The target is a cold-shock protein, a member of a family of small beta-barrels that bind single-stranded nucleic acids. The site lies across its strands and neighbouring loops, where exposed phenylalanines and a histidine sit among lysines and aspartates.

Target sequence: MANGTVKFFNQDKGFGFITPDDGGQDVFVHVSAVQGSTPLRDGQKVSYDLGQDRKTGKSKAENVRAI

The starting binder was a 126-residue nanobody: QVQLVESGGGLVQPGGSLRLSCAASGSLSEYADHGWYRQAPGKQRELVAHISNLGIIKYADSVKGRFTISRDNAKNTVYLQMNSLKPEDTAVYYCNEIDYSLLSSPEDYKKYEGSWGQGTQVTVSS

Predicted complex (target, then binder):
């Protein structure tokens, strides 16, 4: 489990990026990985699990929650 | 790098039908938008049909009711069914994929054009 801040989230396109609290590369988040019904907004504090896209090997956020 | 190959173009009489296929070199990305665009001689490329990663479909007004976009993830292929074809539909048709998960930095996603095929010619003439 990791914590971060939503850098931006585009509701119409269904994706955004999270800046990790502990540094490192911004992490892709798709709307399908967001738990709950509350939309993510720019600047939102979140917790998430760091996963990996099996096809590309790139990191992605999973089980994303507003905190 | 994904490669896109269009097929199914050709010469057809007005009122005829064609089905275009856009085959991806790998699995279609579940985070990607797909679209069909066309460019007639002397004109700018224009959107024909679009299907978002969320499943939202849009068509250009000029093709509504005649064209249908679909996506078959099992075959890694995007289709454009074109019915009731008219001479003004004559153009090179291009397939496009925009996979936002491939961005390294979010700042330029609005300028990201994604991947394009080489195009397939559709000619509607009697």
């Amino acid at each position: 489990m990791a914590n971060g801040t939503v850098k931006f989230f585009n509701q119409d396109k269904g994706f955004g990026f999270i800046t990790p609290d502990d540094g490192g590369q911004d992490v892709f988040v798709h709307v399908s990985a967001v738990q709950g019904s509350t939309p993510l907004r720019d600047g939102q504090k979140v917790s998430y699990d760091l996963g990996q896209d099996r096809k590309t090997g790139k990191s992605k956020a999973e089980n994303v929650r507003a905190i | 790098q994904v490669q896109l190959v269009e097929s199914g173009g050709g010469l057809v009489q007005p009122g005829g039908s064609l089905r275009l296929s856009c085959a991806a070199s790998g699995s279609l990305s579940e985070y990607a938008d797909h679209g069909w665009y066309r460019q007639a001689p002397g004109k700018q490329r224009e959107l024909v049909a679009h299907i978002s990663n969320l499943g939202i479909i849009k068509y250009a007004d000029s093709v509504k009711g005649r064209f249908t976009i679909s996506r078959d993830n099992a075959k890694n292929t995007v289709y454009l069914q074109m019915n009731s074809l008219k001479p003004e539909d004559t153009a090179v048709y291009y397939c496009n994929e925009i996979d936002y998960s491939l961005l390294s930095s979010p700042e330029d996603y609005k300028k990201y054009e994604g991947s394009w095929g080489q195009g397939t010619q559709v000619t509607v003439s009697s």

All structures and changes in binding described here were computed, not measured. Residues are numbered sequentially along each chain, without an antibody numbering scheme. Each mutant was made from the current lead, the best design up to that point, and compared with it.

## N to Y at position 53

N53, in the binder's CDR2, hydrogen-bonded to the target's H30 and to the backbone of its K13. Mutating it to Y was a large predicted setback. The mutant could not be placed reliably on the target, so its contacts are unknown. A bulky ring probably could not reproduce the short-range bonds of the small amide.

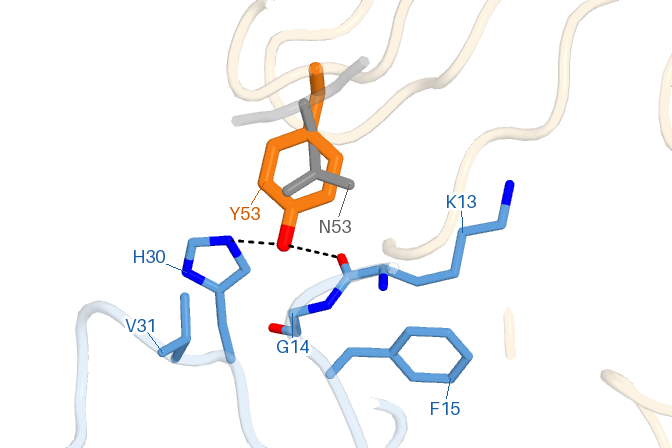
N to Y at position 53 near target K13, F15 and H30, with the old side chain in gray, the new one in orange and target residues in blue. In every panel, a dashed line is a polar contact in that particular model; the discussion ignores those that don't recur across predictions.

## Y to G at position 100

In CDR3, Y100 lay against the target's K13 and F15 and hydrogen-bonded to K13. With G in its place, predicted affinity fell sharply, and no trustworthy bound structure emerged. Glycine removes the whole side chain and frees the backbone, so the mutation may have cost both packing and loop shape.

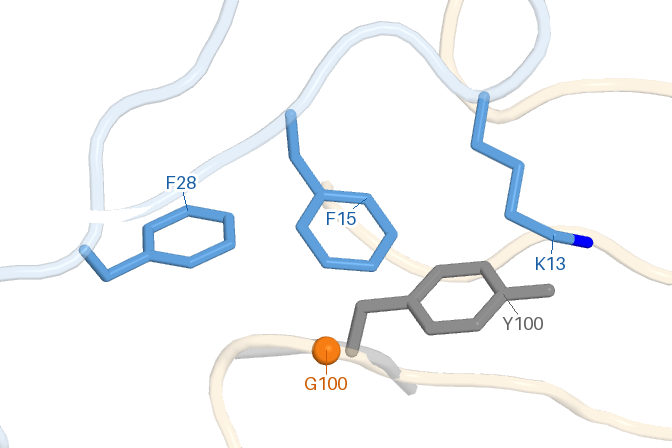
Y to G at position 100, with target K13, F15 and F28.

## E to D at position 30

E30 in CDR1 only grazed the target's K60. Shortening it to D left predicted binding about level, and the mutation was not kept. D30 formed a salt bridge with target K55, but such pairs often add little near an interface's edge, where water competes for both charges.

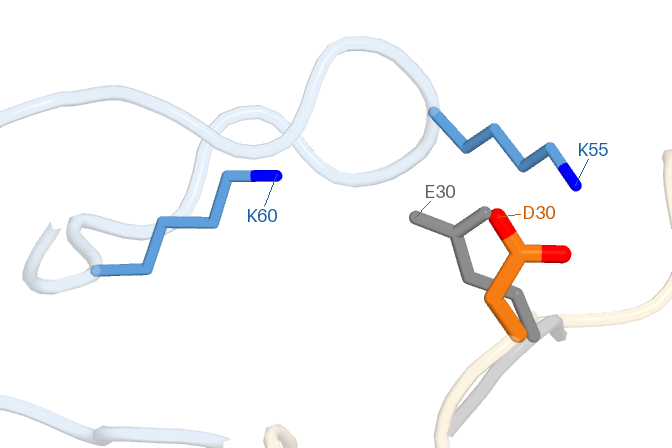
E to D at position 30, with target K55 and K60.

## Y to W at position 31

Next along CDR1, Y31 rested on the target's F28 and H30 and hydrogen-bonded to its K60. The W mutant was predicted to bind more loosely than the current lead. Its larger ring kept the aromatic contacts and also pressed against target D53 and K60, but the hydrogen bond was gone. The extra surface apparently did not make up for tyrosine's hydroxyl.

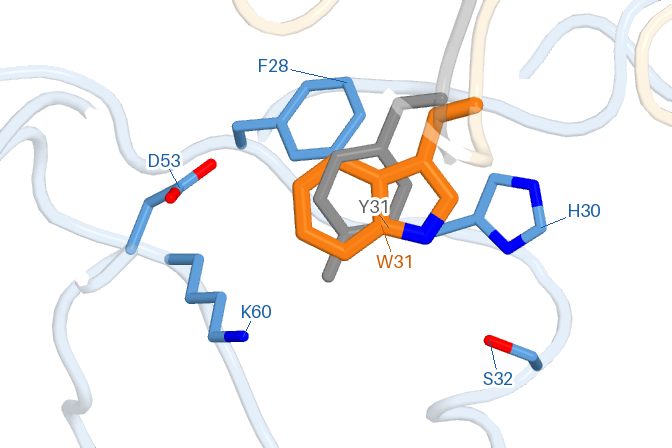
Y to W at position 31, with target F28, H30, D53 and K60.

## S to R at position 101

The small S101 in CDR3 touched the target's F28. When it became R, the modelled grip loosened. Arginine still met F28, reached target T56 and formed a salt bridge with target D53, so the contacts alone do not explain the loss. One possibility is that confining a long, positive side chain near the target's lysines cost more than the bridge returned.

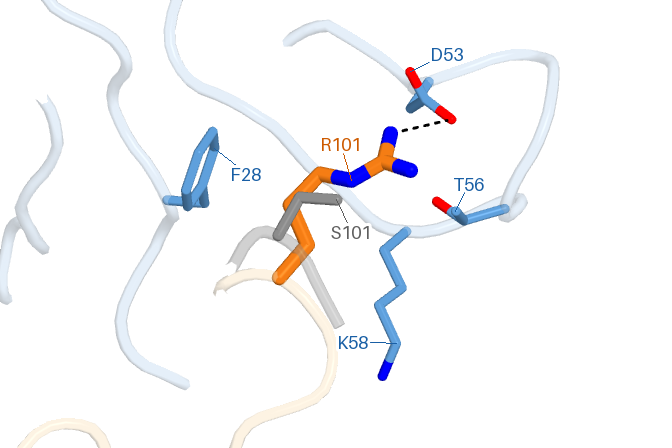
S to R at position 101, with target F28, D53, T56 and K58.

## L to T at position 54

L54 in CDR2 brushed the target from Q11 through G14, and also at H30 and V31. The computed verdict on T here was an impaired binder. Threonine retained only a faint touch on V31. Elsewhere, binder Y31 gained packing against target K60, binder P106 left target K7, and binder E107 came near the similarly charged target D26. Leucine's light contacts may have added up to something useful.

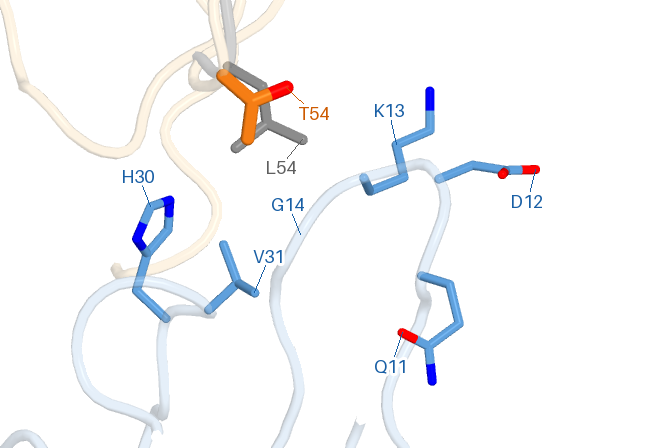
L to T at position 54, with target Q11 through G14, H30 and V31.

## L to F at position 28

L28 in CDR1 made only glancing contact with the target's K55. Changing it to F was predicted to be neutral, and the starting design remained the current lead. The ring skimmed K55 much as leucine had, suggesting that added bulk had little to engage here.

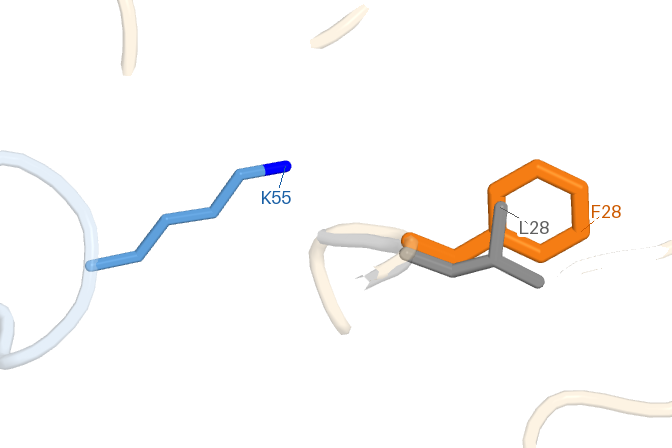
L to F at position 28, with target K55.

## L to I at position 103

L103 in CDR3 sat against the target's F17. With its isomer I, predicted affinity rose, and this mutant became the current lead.

I103 leaned on target F15 instead. Its neighbours adjusted too: binder L102 gained target K58, binder P106 lost target K7 and F8, and binder E107 approached target D26. Isoleucine is similarly hydrophobic but branches closer to the backbone, which may have seated the loop better on the aromatic surface.

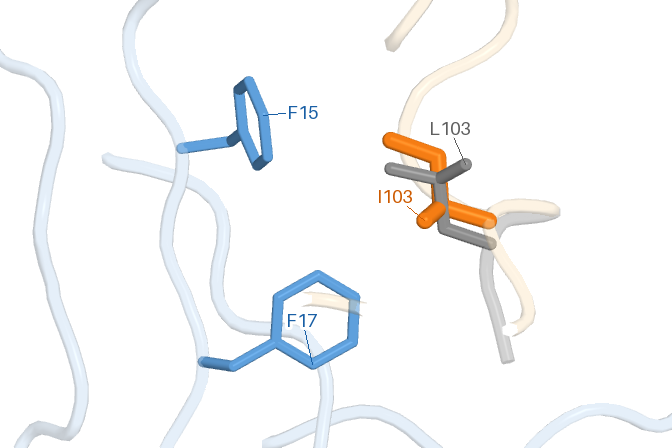
L to I at position 103, with target F15 and F17.

## Y to E at position 31

The binder's Y31 still covered target F28 and H30 and hydrogen-bonded to target K60. Replacing it with E sent predicted binding far down, leaving no dependable model of the complex. Glutamate could in principle pair with the lysine, but it has no ring to lay on the aromatics. Together with the W mutant, this suggests that the position benefits from both a ring and a well-placed hydroxyl.

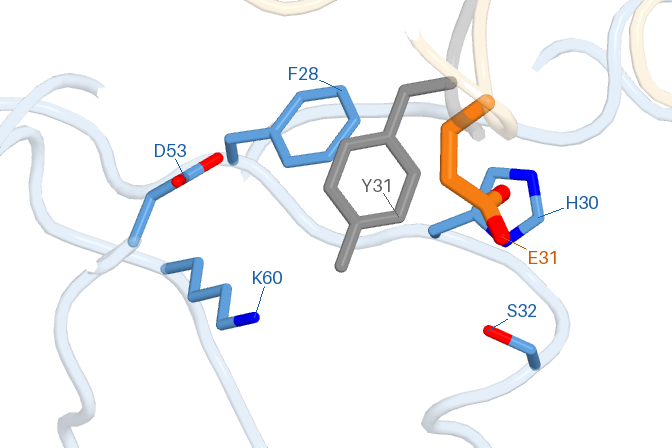
Y to E at position 31, overlaid on the earlier design's pose, with target F28, H30, D53 and K60.

## L to N at position 102

L102 in CDR3 nestled against the target's T56 and K58. The N mutant was expected to bind far more loosely than the current lead. Asparagine hardly reached K58, binder P106 slid from target F17 to F8, and binder E107 lost a salt bridge with target K7 while moving away from target D26. Lysine has a long hydrocarbon stem, which leucine probably covered better than a polar amide could.

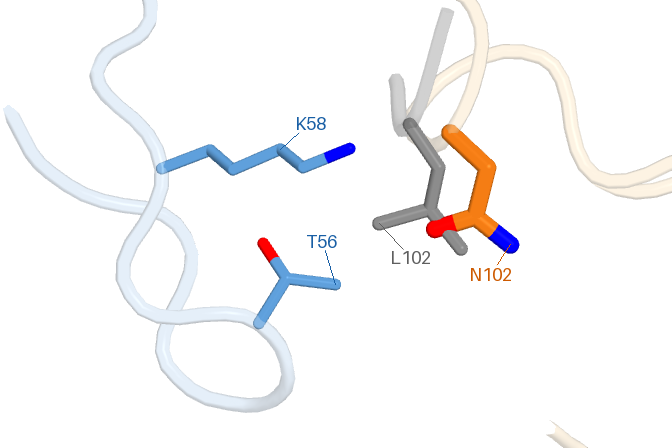
L to N at position 102, with target T56 and K58.

## S to L at position 101

The binder's S101, whose packing partner was target F28, was mutated to L. The predicted grip tightened, and the mutation joined I103 in the current lead.

Leucine kept F28 and extended to target D53 and K58. Binder Y31 also gained packing against target K60, and binder Y100 against target F28. Since arginine had also reached further yet fared worse, the benefit probably came from filling this space with a compact, uncharged side chain.

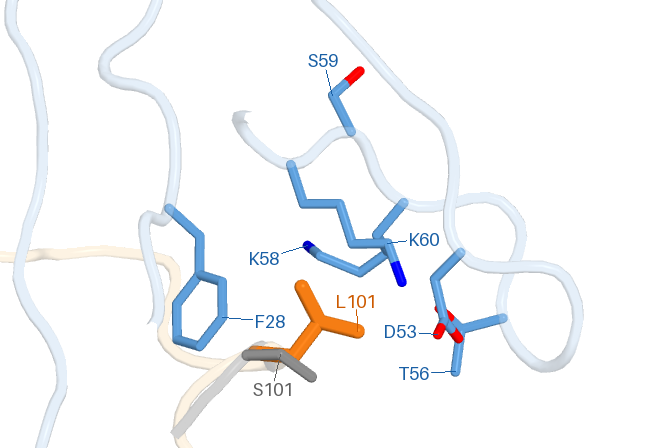
S to L at position 101, with target F28, D53, T56 and K58.

## L to D at position 102

In the current lead, binder L102 rested on target K58. With D there, the model's verdict was a weaker binder. Aspartate made a salt bridge with K58, while binder Y100 lost its contact with target F28. Pairing with the lysine's charge seems to have been an incomplete substitute for hydrophobic packing.

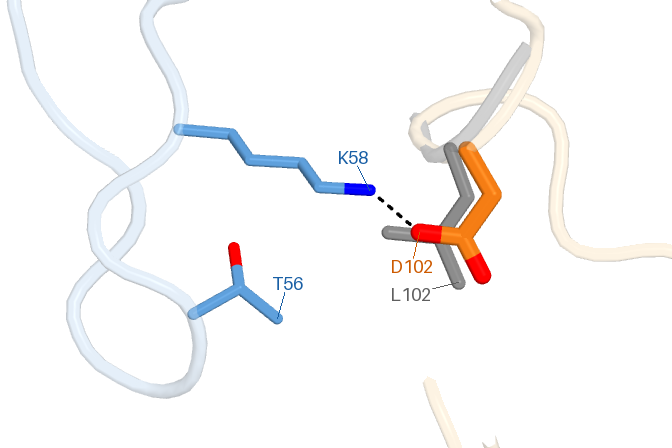
L to D at position 102, with target T56 and K58.

## P to A at position 106

P106 in CDR3 lay against the target's F17 and D26. Mutating it to A was a predicted setback. Alanine touched target K7, F8 and F17, binder I103 moved from target F15 to F17, and binder E107 stopped packing against target K7. Alanine was not short of partners, so the missing ingredient may have been proline's restraint on the backbone.

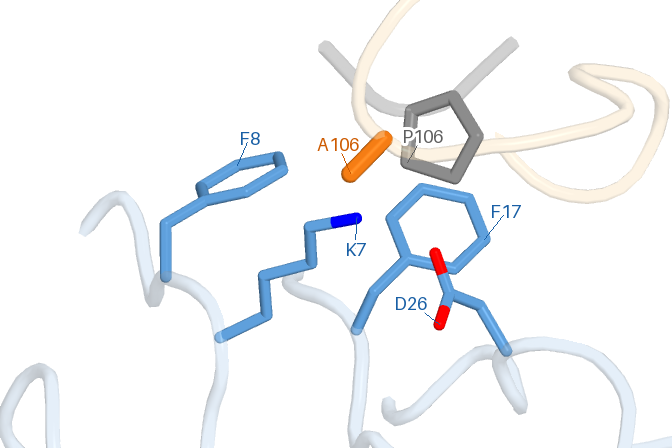
P to A at position 106, with target K7, F8, F17 and D26.

## I to L at position 98

I98, near the start of CDR3, had no lasting contact with the target. With L there, computed affinity rose, and the mutation was carried forward alongside L101 and I103.

L98 did not settle against the target either. Binder I103 added target F17 to its contact with F15, while binder L54 lost target G14 and binder Y109 lost target K13. No direct contact explains the gain, though a change in how the loop is supported is plausible.

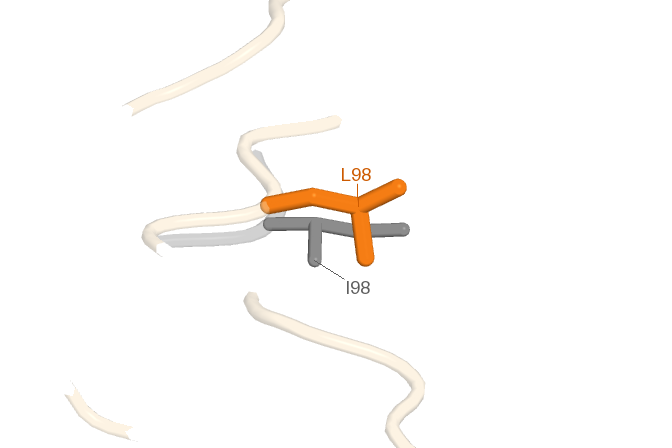
I to L at position 98, with no target residue near enough to draw.

## L to T at position 102

Binder L102, still lying along target K58, was changed to T. Predicted binding dropped steeply against the current lead, and the shorter side chain scarcely met K58. In CDR1, a backbone hydrogen bond to target K55 passed from binder S27 to L28, and binder E30 drew near the negative target D53. Binder Y109 regained target K13. Threonine was probably too short and polar to stand in for leucine.

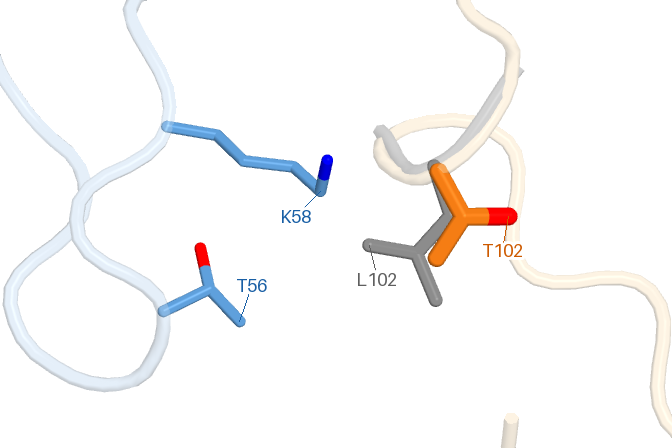
L to T at position 102, with target T56 and K58.

## L to H at position 102

Another mutant put H in place of binder L102, again beside target K58. It was predicted to be much looser than the current lead. Histidine did pack against K58, while CDR1 showed the same shifts as with threonine. Simply reaching the lysine was evidently not enough. Every replacement tried here was more polar than leucine, which points to a preference for an aliphatic side chain.

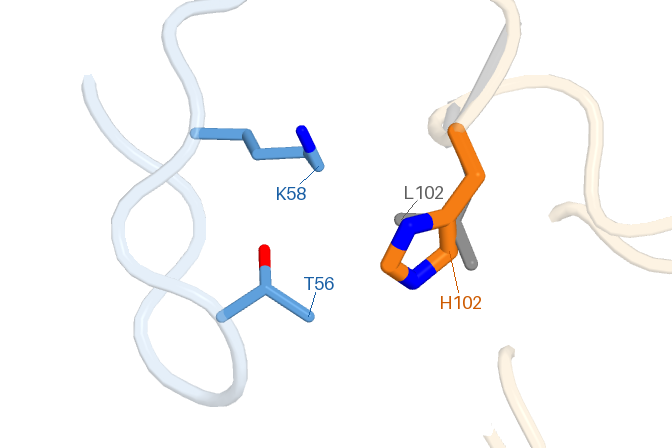
L to H at position 102, with target T56 and K58.

## P to L at position 106

Binder P106 remained in contact with target F17 and D26. On mutation to L, the modelled grip loosened greatly. Leucine met target F8 instead, binder I103 lost target F15, and binder E30 approached the like charge of target D53. Adding bulk while removing proline's constraint may have pushed the loop out of register.

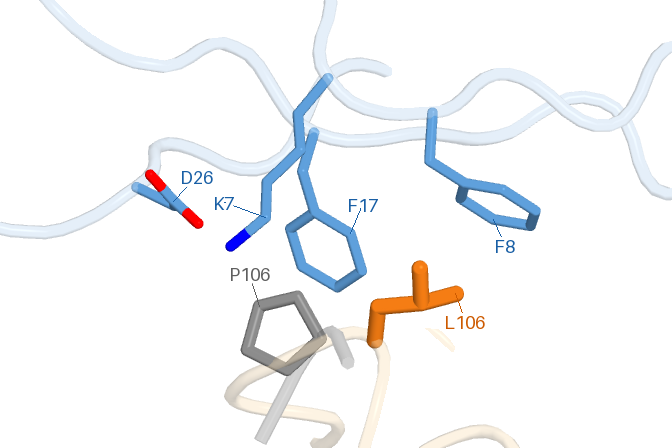
P to L at position 106, with target K7, F8, F17 and D26.

## P to A at position 106, alongside L98

Binder P106, against target F17 and D26, was again changed to A, this time with L98 present. The predicted verdict was an impaired binder. Alanine contacted target K7, F8 and F17 as before and added a backbone hydrogen bond to target D26, while binder Y109 regained target K13. These additions did not rescue it, which supports the idea that proline's shape matters here.

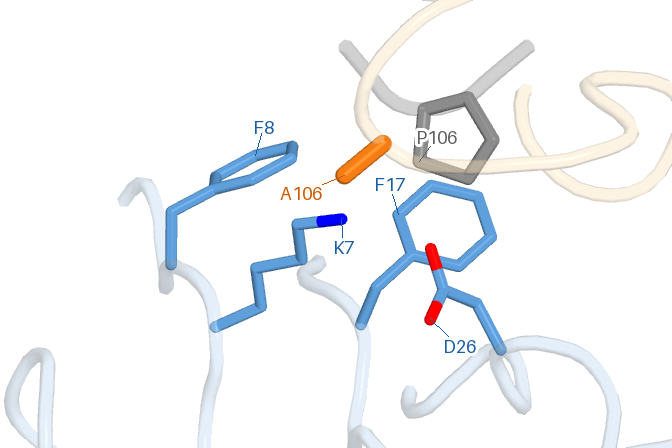
P to A at position 106, shown with target K7, F8, F17 and D26.

## What this target wants from a binder

The best design combined I to L at position 98, S to L at position 101 and L to I at position 103. It was predicted to bind far better than the start, with a confidently modelled interface.

Final sequence: QVQLVESGGGLVQPGGSLRLSCAASGSLSEYADHGWYRQAPGKQRELVAHISNLGIIKYADSVKGRFTISRDNAKNTVYLQMNSLKPEDTAVYYCNELDYLLISSPEDYKKYEGSWGQGTQVTVSS

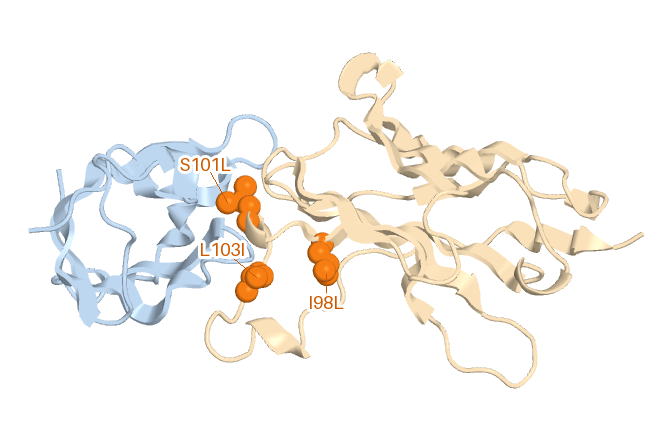
The whole final complex, with the target in pale blue, the binder in pale orange and the side chains that differ from the start as orange spheres.

The predictions favor a largely hydrophobic CDR3 fitted over the target's phenylalanines and lysine stems. Binder Y100 lays its ring against target K13, F15 and F28. Leucines suit binder positions 101 and 102, the first spanning target F28 to K58 and the second resting on K58. Isoleucine at 103 covers target F15 and F17, with leucine at 98 apparently helping indirectly, and proline is preferred at 106. Binder Y109 on target F8 and F15, and binder E107 paired with target K7, also belong to the modelled interface, though neither was mutated.

Outside CDR3, the predictions favor tyrosine at binder position 31 for its ring and hydrogen bond, asparagine at 53 for its bonds to target K13 and H30, and leucine over threonine at 54. Binder positions 28 and 30 tolerated the conservative mutations tried.

They argue against removing the rings at binder positions 31 and 100, enlarging 31 or 53, making 102 polar, or replacing proline at 106. New salt bridges from positions 30, 101 and 102 brought no predicted gain. Despite the many charges around this site, every predicted improvement came from an aliphatic side chain in CDR3.